# Mutating a minibinder against a manganese transport regulator

The target is the manganese transport regulator from Bacillota, or possibly one domain of it.

Target sequence: MEKKKGFYTLKGYQKGEPESMTASMEDYLEMICRLLLSEEVVRVSQLALMLHVQPSSASKMVKNLKDDGYLLSERYGYIRLTDKGKHAGDYLLFRHDILNRFLCLINQSEDELEQVEKIEHFINKETVYNIEKFLEQHEK

Starting binder sequence: GRRRAFRRRVRRYLLYMRVERPFNVYFMAQFARALRAARAELRRTRDPASRAAIRAEIRRYRRAMRYLPRNYRRGQRRLARKLLREIRRYRRQ

Structure prediction before any mutation:
Amino acid sequence: MEKKKGFYTLKGYQKGEPESMTASMEDYLEMICRLLLSEEVVRVSQLALMLHVQPSSASKMVKNLKDDGYLLSERYGYIRLTDKGKHAGDYLLFRHDILNRFLCLINQSEDELEQVEKIEHFINKETVYNIEKFLEQHEK
Amino acid sequence: GRRRAFRRRVRRYLLYMRVERPFNVYFMAQFARALRAARAELRRTRDPASRAAIRAEIRRYRRAMRYLPRNYRRGQRRLARKLLREIRRYRRQ
């Protein structure tokens, strides 16, 4: 199967390719990483609350993330990251921050979180790093 | 001097307005492609749970495609107002 250079369909990105994650999976992993910045462990109920989803939906997604190697299966039902999960999550947090700062700069606004949440899953790493470079040149 | 600093600020706002357009165009194109692909997949899918998931994706893409142009116009208006404010400030000093 031949794919055009530099483009990957959003469907293909979301079909569970070995290194692809769906937008929903990214939202969950990002939130887990945020909670772990201030908590030693994360519970499914906290995740459901913060993401505004039903506990059953959160449980199912946590299982999917465990099956894909991003989360550890821990005794007592707590959520922890694998090394793969931490590396992916750290990038997701970085991407979110870079995009918010970029949009705030170019729109001269205080908060662009709604736009970031709609677009962040559909921008490649190279573009995020180029945006970081742009910020270094223009934020000061 | 004062004039050079003013010109630099004006050029920055004009740059930001110019950068925002291709950024928005890029994402509109990405969502349009994803929407076409999702609709094609829906036509080929019989499983009710899978169909529901694809419909959820279609809704997500359609919401983004409505939001982005509105947000772009809002951002452009905000930048224009800030630019005019800088011009007024410079002329008073």
């Amino acid at each position: 199967m031949e794919k055009k250079k530099g483009f990957y369909t959003l469907k293909g990105y979301q079909k569970g390719e070995p290194e692809s994650m769906t937008a929903s999976m990214e939202d969950y992993l990002e939130m887990i990483c945020r909670l772990l910045l201030s908590e030693e462990v994360v519970r499914v109920s906290q995740l459901a609350l913060m993401l505004h989803v039903q506990p059953s939906s959160a449980s199912k997604m946590v299982k999917n993330l465990k099956d894909d190697g991003y989360l550890l299966s821990e005794r007592y039902g707590y959520i922890r990251l694998t090394d793969k999960g931490k590396h992916a999550g750290d990038y997701l947090l970085f991407r979110h921050d870079i995009l918010n700062r970029f949009l705030c700069l170019i729109n001269q606004s205080e908060d662009e979180l709604e736009q970031v949440e709609k677009i962040e899953h559909f921008i490649n790493k190279e573009t995020v790093y180029n945006i970081e470079k742009f910020l270094e040149q223009h934020e000061k | 001097g004062r004039r050079r600093a003013f010109r630099r600020r004006v050029r920055r706002y004009l740059l930001y307005m110019r950068v925002e357009r291709p950024f928005n165009v890029y994402f509109m194109a990405q969502f349009a492609r994803a929407l076409r692909a999702a609709r094609a997949e829906l036509r080929r899918t019989r499983d009710p749970a899978s169909r529901a998931a694809i419909r959820a994706e279609i809704r997500r893409y359609r919401r983004a495609m409505r939001y982005l142009p509105r947000n772009y116009r809002r951002g452009q208006r905000r930048l224009a107002r800030k630019l005019l404010r800088e011009i007024r400030r410079y002329r008073r000093q």

All structures and outcomes described here are computed predictions, and none has been measured in an experiment.

## A64I

What happens when the binder's A64, in helix 2, becomes isoleucine?

Predicted affinity falls, so the starting design remains the current lead. A64 only grazes target K118. Isoleucine adds branched bulk there, but the mutant cannot be placed reliably on the target, leaving the cause unclear.

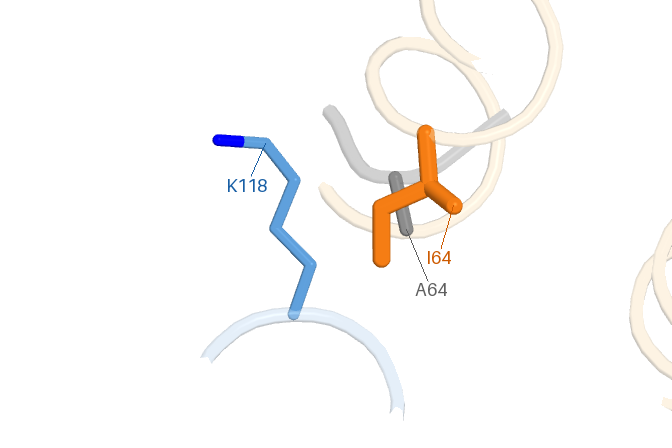
A64I beside target K118, with the old side chain in gray, the new one in orange and the target in blue. In every panel, a dashed line is a polar contact in that particular model; the text counts only contacts that most of the models share.

## Y26H

Can histidine stand in for the binder's Y26 in helix 1?

Y26H brings a large predicted loss. The tyrosine lightly touches target F122 and N124, and the mutant has no dependable binding geometry. A smaller, more polar ring may suit this spot less well, though such faint contacts hardly explain the size of the drop.

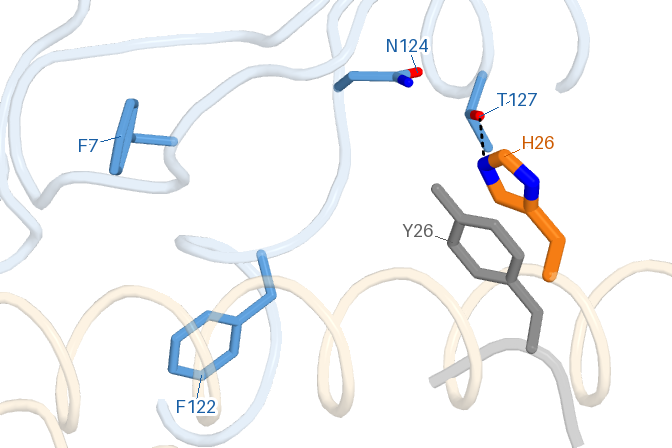
Y26H with target F7, F122, N124 and T127.

## R78T

How does the binder fare with R78T in helix 2?

Predicted affinity is far lower. R78 rests against target S109, in a loop that the much shorter threonine may be unable to reach. The mutant's placement is too uncertain to confirm this.

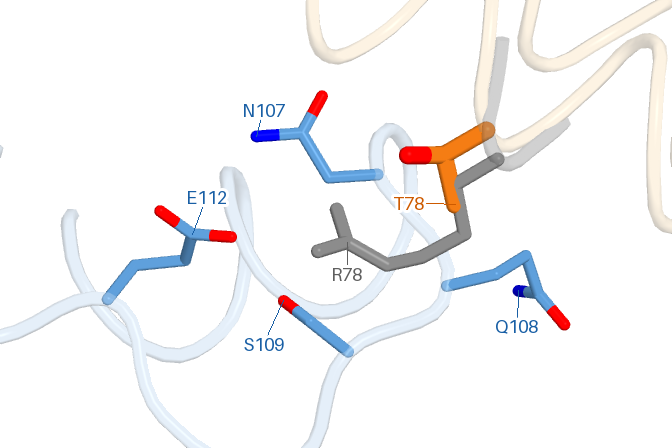
R78T near target N107, Q108, S109 and E112.

## L15K/E41K

What do two new lysines, L15K/E41K, do in helix 1?

The modelled interface deteriorates sharply, and no trustworthy complex emerges. In the current lead, binder L15 lies against target F134, while binder E41 has no lasting partner on the target. Putting a charge at a hydrophobic contact is a plausible cause, but neither mutation is tested alone.

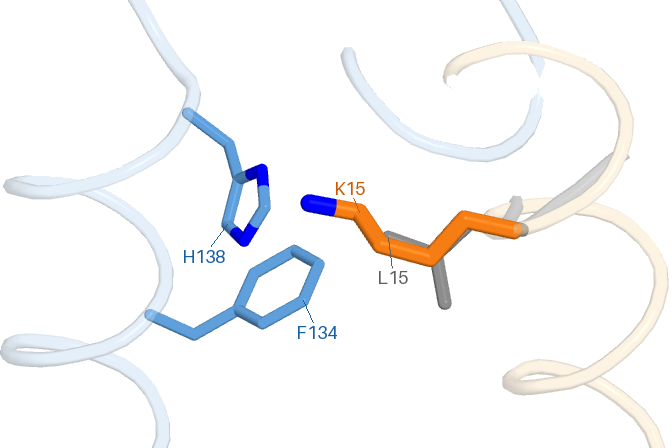
L15K overlaid on the earlier design's pose, with target F134 and H138.

## K82P

What follows from a proline in place of the binder's K82?

K82P is predicted to be severely damaging. The lysine leans on target Q108, whereas the mutant's position on the target is unresolved. Proline lacks the backbone hydrogen-bond donor that a helix uses, so it may distort helix 2 as well as remove a contact.

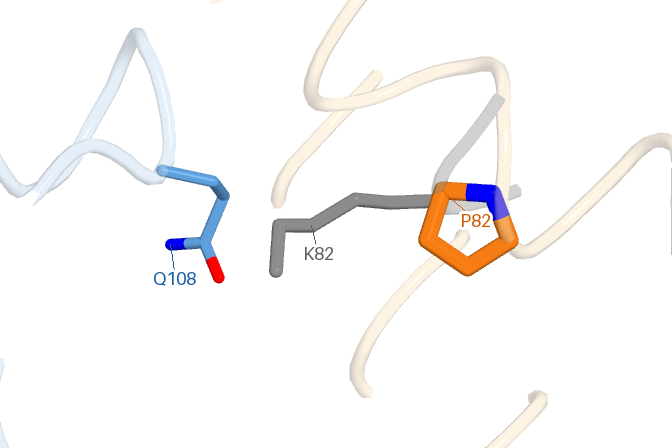
K82P overlaid on the earlier design's pose, with target Q108.

## Y13F

Does removing a hydroxyl from helix 1, through Y13F, make a difference?

Yes, predicted affinity falls steeply. Binder Y13 sits against target Q108, and the mutant yields no reliable arrangement. Tyrosine may suit that polar neighbor better, but no hydrogen bond from it is modelled, so the contacts do not explain so large an effect.

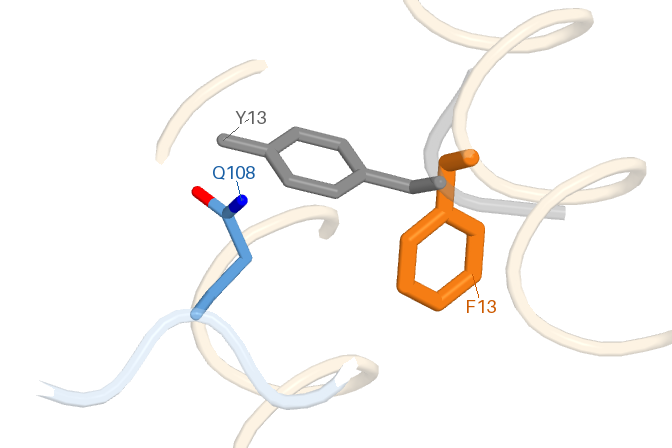
Y13F superimposed on the earlier design's pose, next to target Q108.

## F31L/E57D

What comes of pairing F31L in helix 1 with E57D in helix 2?

Predicted affinity rises, and this mutant becomes the current lead. Binder L31 keeps the phenylalanine's contact with target F122, and D57 brushes target S24, where E57 had no regular contact.

Nearby, binder A34 gains contact with target F122 as binder F27 loses it, and binder F23 reaches target I131. The smaller leucine may let helix 1 settle differently, although the gain cannot be assigned to either mutation alone.

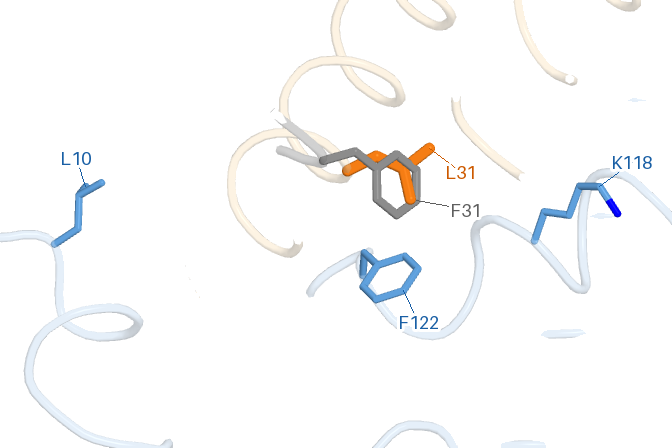
F31L with target L10, K118 and F122.

## F27L

How does leucine compare with the binder's F27, one helical turn from position 31?

F27L gives a large predicted gain and joins the current lead. Leucine meets the same target residues as the ring did, I119 and I123. Binder F23 trades target I131 for I123, binder Q30 comes against target F122, and binder L68 loses its packing against target Q115. A compact aliphatic side chain probably fits this hydrophobic patch better, leaving its neighbors room to adjust.

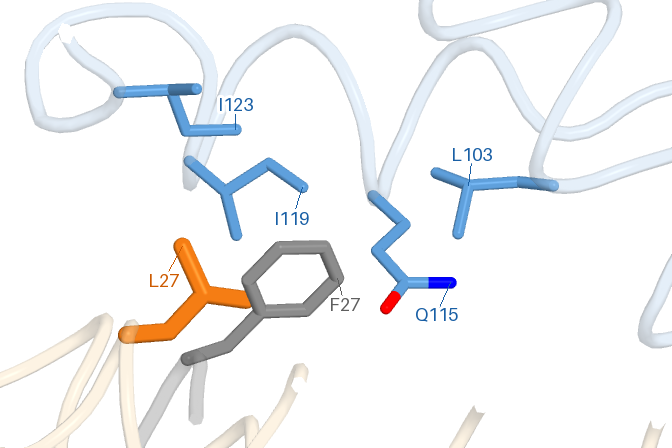
F27L among target L103, Q115, I119 and I123.

## A64I

What does A64I do in the binder as it now stands?

The modelled interface improves, and the mutation is carried forward. Where alanine only skimmed target K118, isoleucine nestles against both K118 and F122, presumably filling spare room. The same mutation was a predicted loss in the starting design, so its value depends on the rest of the binder. The two new leucines may have made space for it.

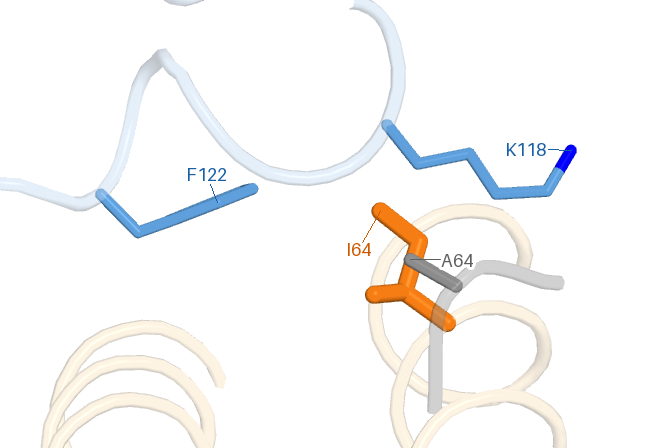
A64I with target K118 and F122.

## L31I/L68Y

What is the effect of L31I/L68Y, one mutation in each helix?

Predicted affinity is much lower, and the current lead stays as it is. Binder I31 still contacts target F122. Binder L68 grazed target I119, and Y68 adds only faint touches to L103 and Q115.

The whole binder shifts. Its Y72 picks up target N107 and E112, and its F23 reaches I131, but its Y13, L15 and Y16 lose target Q108, H138 and L105, respectively. The bulkier tyrosine could be displacing the binder, though isoleucine's different branching may contribute.

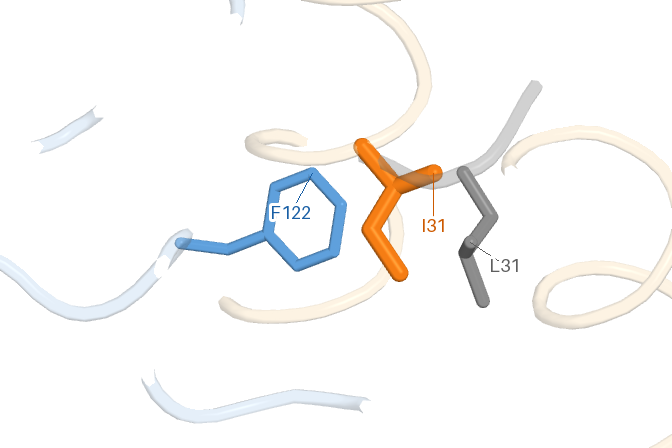
L31I beside target F122.

## R92A

Does trimming the binder's R92 to alanine matter?

R92A is predicted to be tolerated, but offers no gain and is not kept. Neither side chain engages the target consistently from this end of helix 2. Binder R78 loses a hydrogen bond to the backbone of target N107, at no evident cost.

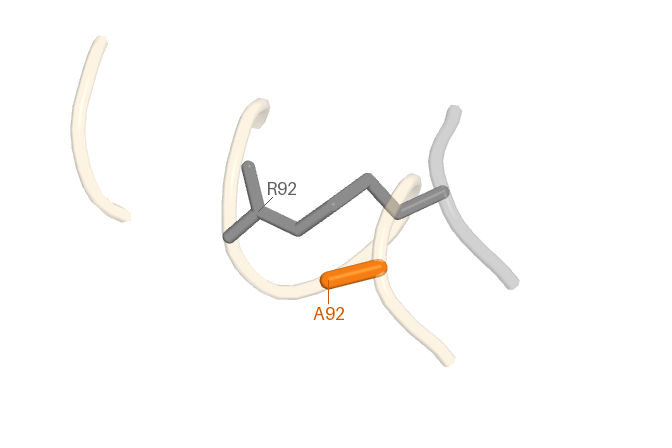
R92A, with no target residue close enough to draw.

## Y16D/E20F

How does the design respond to Y16D/E20F in helix 1?

The result is a heavy predicted loss. Binder Y16 lies across target L105, I106 and Q108, which D16 merely skims, along with F134 and H138. Binder F20 retains the glutamate's contact with target I106, while binder Y13 loses Q108. Replacing a broad ring with a short, charged group beside hydrophobic residues is the likelier culprit, but it is not tested separately.

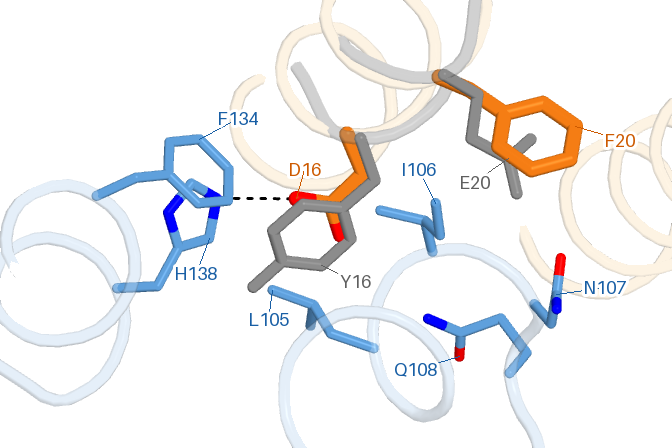
Y16D/E20F with the old binder laid onto the new pose, showing target L105, I106, N107, Q108, F134 and H138.

## R33G

What if the binder's R33 in helix 1 becomes glycine?

Predicted affinity is essentially unchanged, and R33G is not adopted. The arginine has no persistent target contact, and glycine just brushes target L10, so there seems to be little interface to lose.

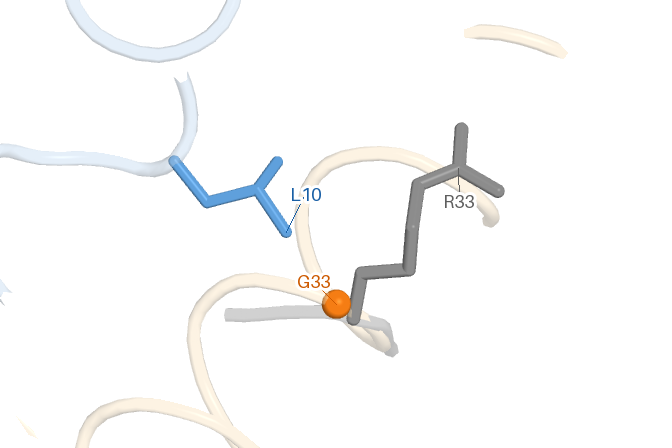
R33G near target L10.

## E20V/N71V

How do valines behave at two polar binder positions, in E20V/N71V?

Predicted affinity holds about level, so the current lead stands. V20 contacts target I106 as E20 did, suggesting that this contact needs no charge. V71 gives up the asparagine's hydrogen bond to target Q115 for a light touch. Elsewhere, binder R33 gains target L10, and binder R78 loses its bond to the backbone of target N107.

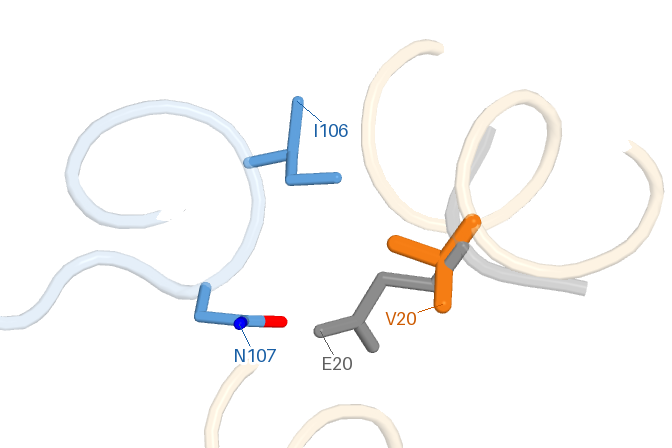
E20V with target I106 and N107.

## Y26L/Y67L

Can leucines replace two binder tyrosines, in Y26L/Y67L?

The pair is predicted to be damaging. In the current lead, Y26 rests on target I123 and T127 and hydrogen-bonds to T127 and to both the backbone and side chain of N124. Leucine keeps none of this. Binder L67 retains target K118 but loses Q115.

Binder Q30 also loses its hydrogen bond to the backbone of target F122, and binder A34 leaves that residue. New contacts from binder F23 to target I131 and binder A38 to target Y13 do not compensate. Losing the Y26 network is the probable cause, though the double mutant cannot prove it.

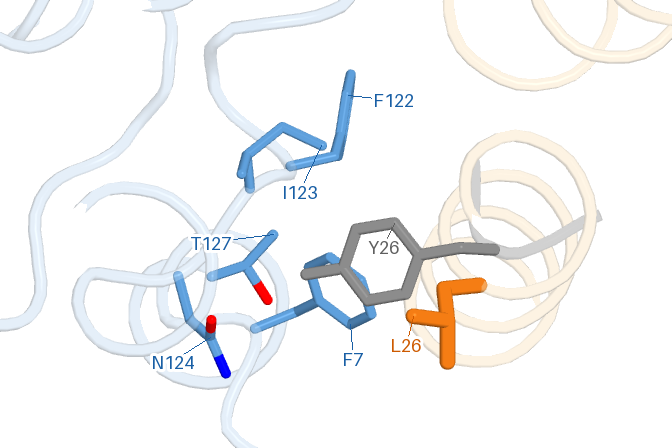
Y26L with target F7, F122, I123, N124 and T127.

## Y67Q

What about glutamine at binder position 67, on its own?

Y67Q leaves predicted affinity about the same and is set aside. The ring's packing against target Q115 and K118 gives way to a hydrogen bond with K118. Binder R78 gains target S109, and binder I64 loses F122. The ring at 67 thus appears replaceable, which adds to the suspicion on Y26L in the previous mutant.

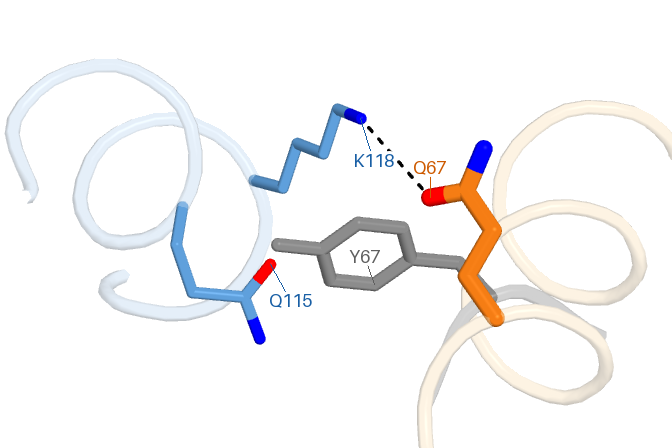
Y67Q beside target Q115 and K118.

## N71M

How does methionine perform in place of the binder's N71?

There is no clear predicted gain or loss, and the current lead keeps its asparagine. Methionine lies against target Q115 instead of hydrogen-bonding to it, and binder R78 picks up target S109. As with valine here, the hydrogen bond looks dispensable.

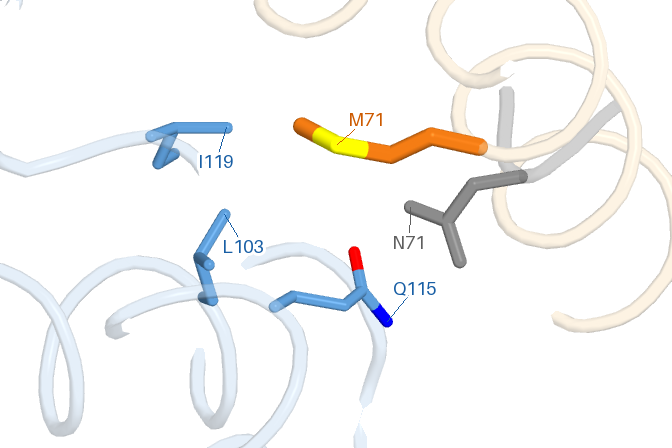
N71M with target L103, Q115 and I119.

## Y61R

What does a positive charge from Y61R do in helix 2?

It is predicted to be tolerated, without displacing the current lead. Arginine contacts target F122 as tyrosine did, plausibly because its long chain and flat tip can also lie along a ring. Binder I64 loses its own contact with F122.

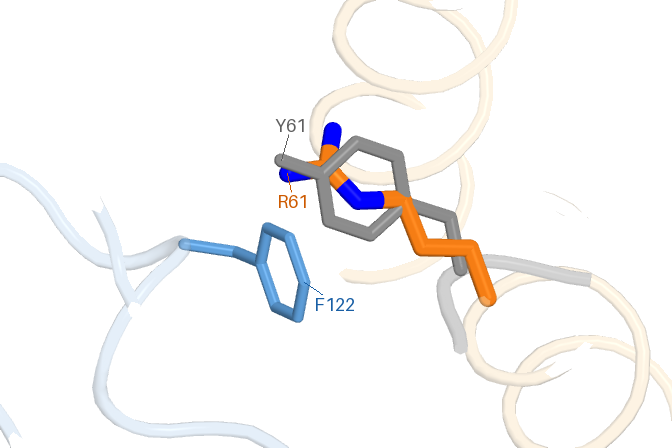
Y61R next to target F122.

## I64T

Does anything change when the binder's I64 becomes threonine?

Predicted affinity hardly moves, and isoleucine is retained. Threonine keeps the packing against target K118 but lets go of F122. This suggests that isoleucine's advantage over alanine comes more from K118, which both branched side chains reach.

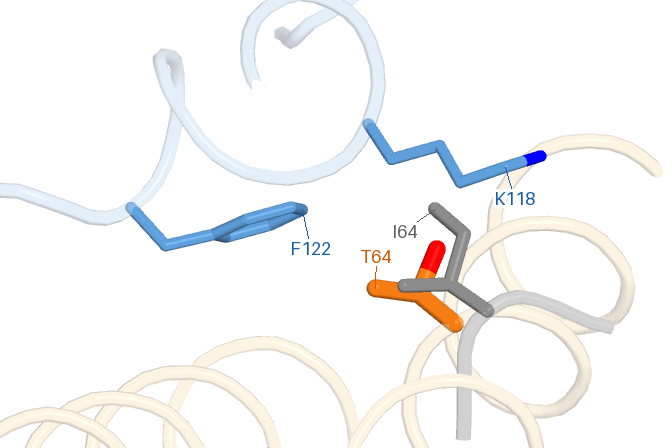
I64T with target K118 and F122.

## The design with F27L/F31L/E57D/A64I

The best design overall carries F27L/F31L/E57D/A64I. Its predicted affinity is far higher than that of the starting binder, and its interface is modelled with confidence.

Final binder sequence: GRRRAFRRRVRRYLLYMRVERPFNVYLMAQLARALRAARAELRRTRDPASRAAIRADIRRYRRIMRYLPRNYRRGQRRLARKLLREIRRYRRQ

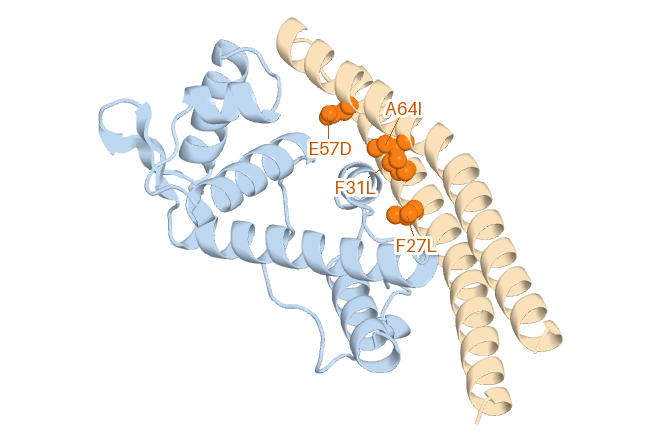
The whole final complex, with the target in pale blue, the binder in pale orange and the side chains that differ from the start as orange spheres.

## What does this target want from a binder?

The predictions favor a hydrophobic center with well-matched side-chain sizes. Binder F23 covers target F102, L103, I119 and I123, and leucine in place of phenylalanine at binder position 27 gives the clearest single gain. Binder Q30, L31, A34 and Y61 surround target F122, with L31 favored in combination with D57. Once L27, L31 and D57 are present, position 64 does better with a branched side chain that reaches target K118.

Around this center, the predictions favor keeping the binder's tyrosines: Y13 by target Q108, Y16 across L105 and I106, and Y26 hydrogen-bonded to N124 and T127. They also favor a hydrophobic residue at binder position 15, against target F134, and a long arginine at 78, which finally forms a salt bridge with target E112. The evidence for positions 15 and 16 comes only from double mutants, and the salt bridge from binder R60 to target D27 is untested.

Binder positions 20, 33, 61, 67, 71 and 92 each accept at least one substitution with little predicted effect. The predictions argue against proline within helix 2 and against the combinations that put charge at 15 or 16 or pair I31 with Y68. They also show that a mutation rejected early can be worth revisiting once its neighbors have changed.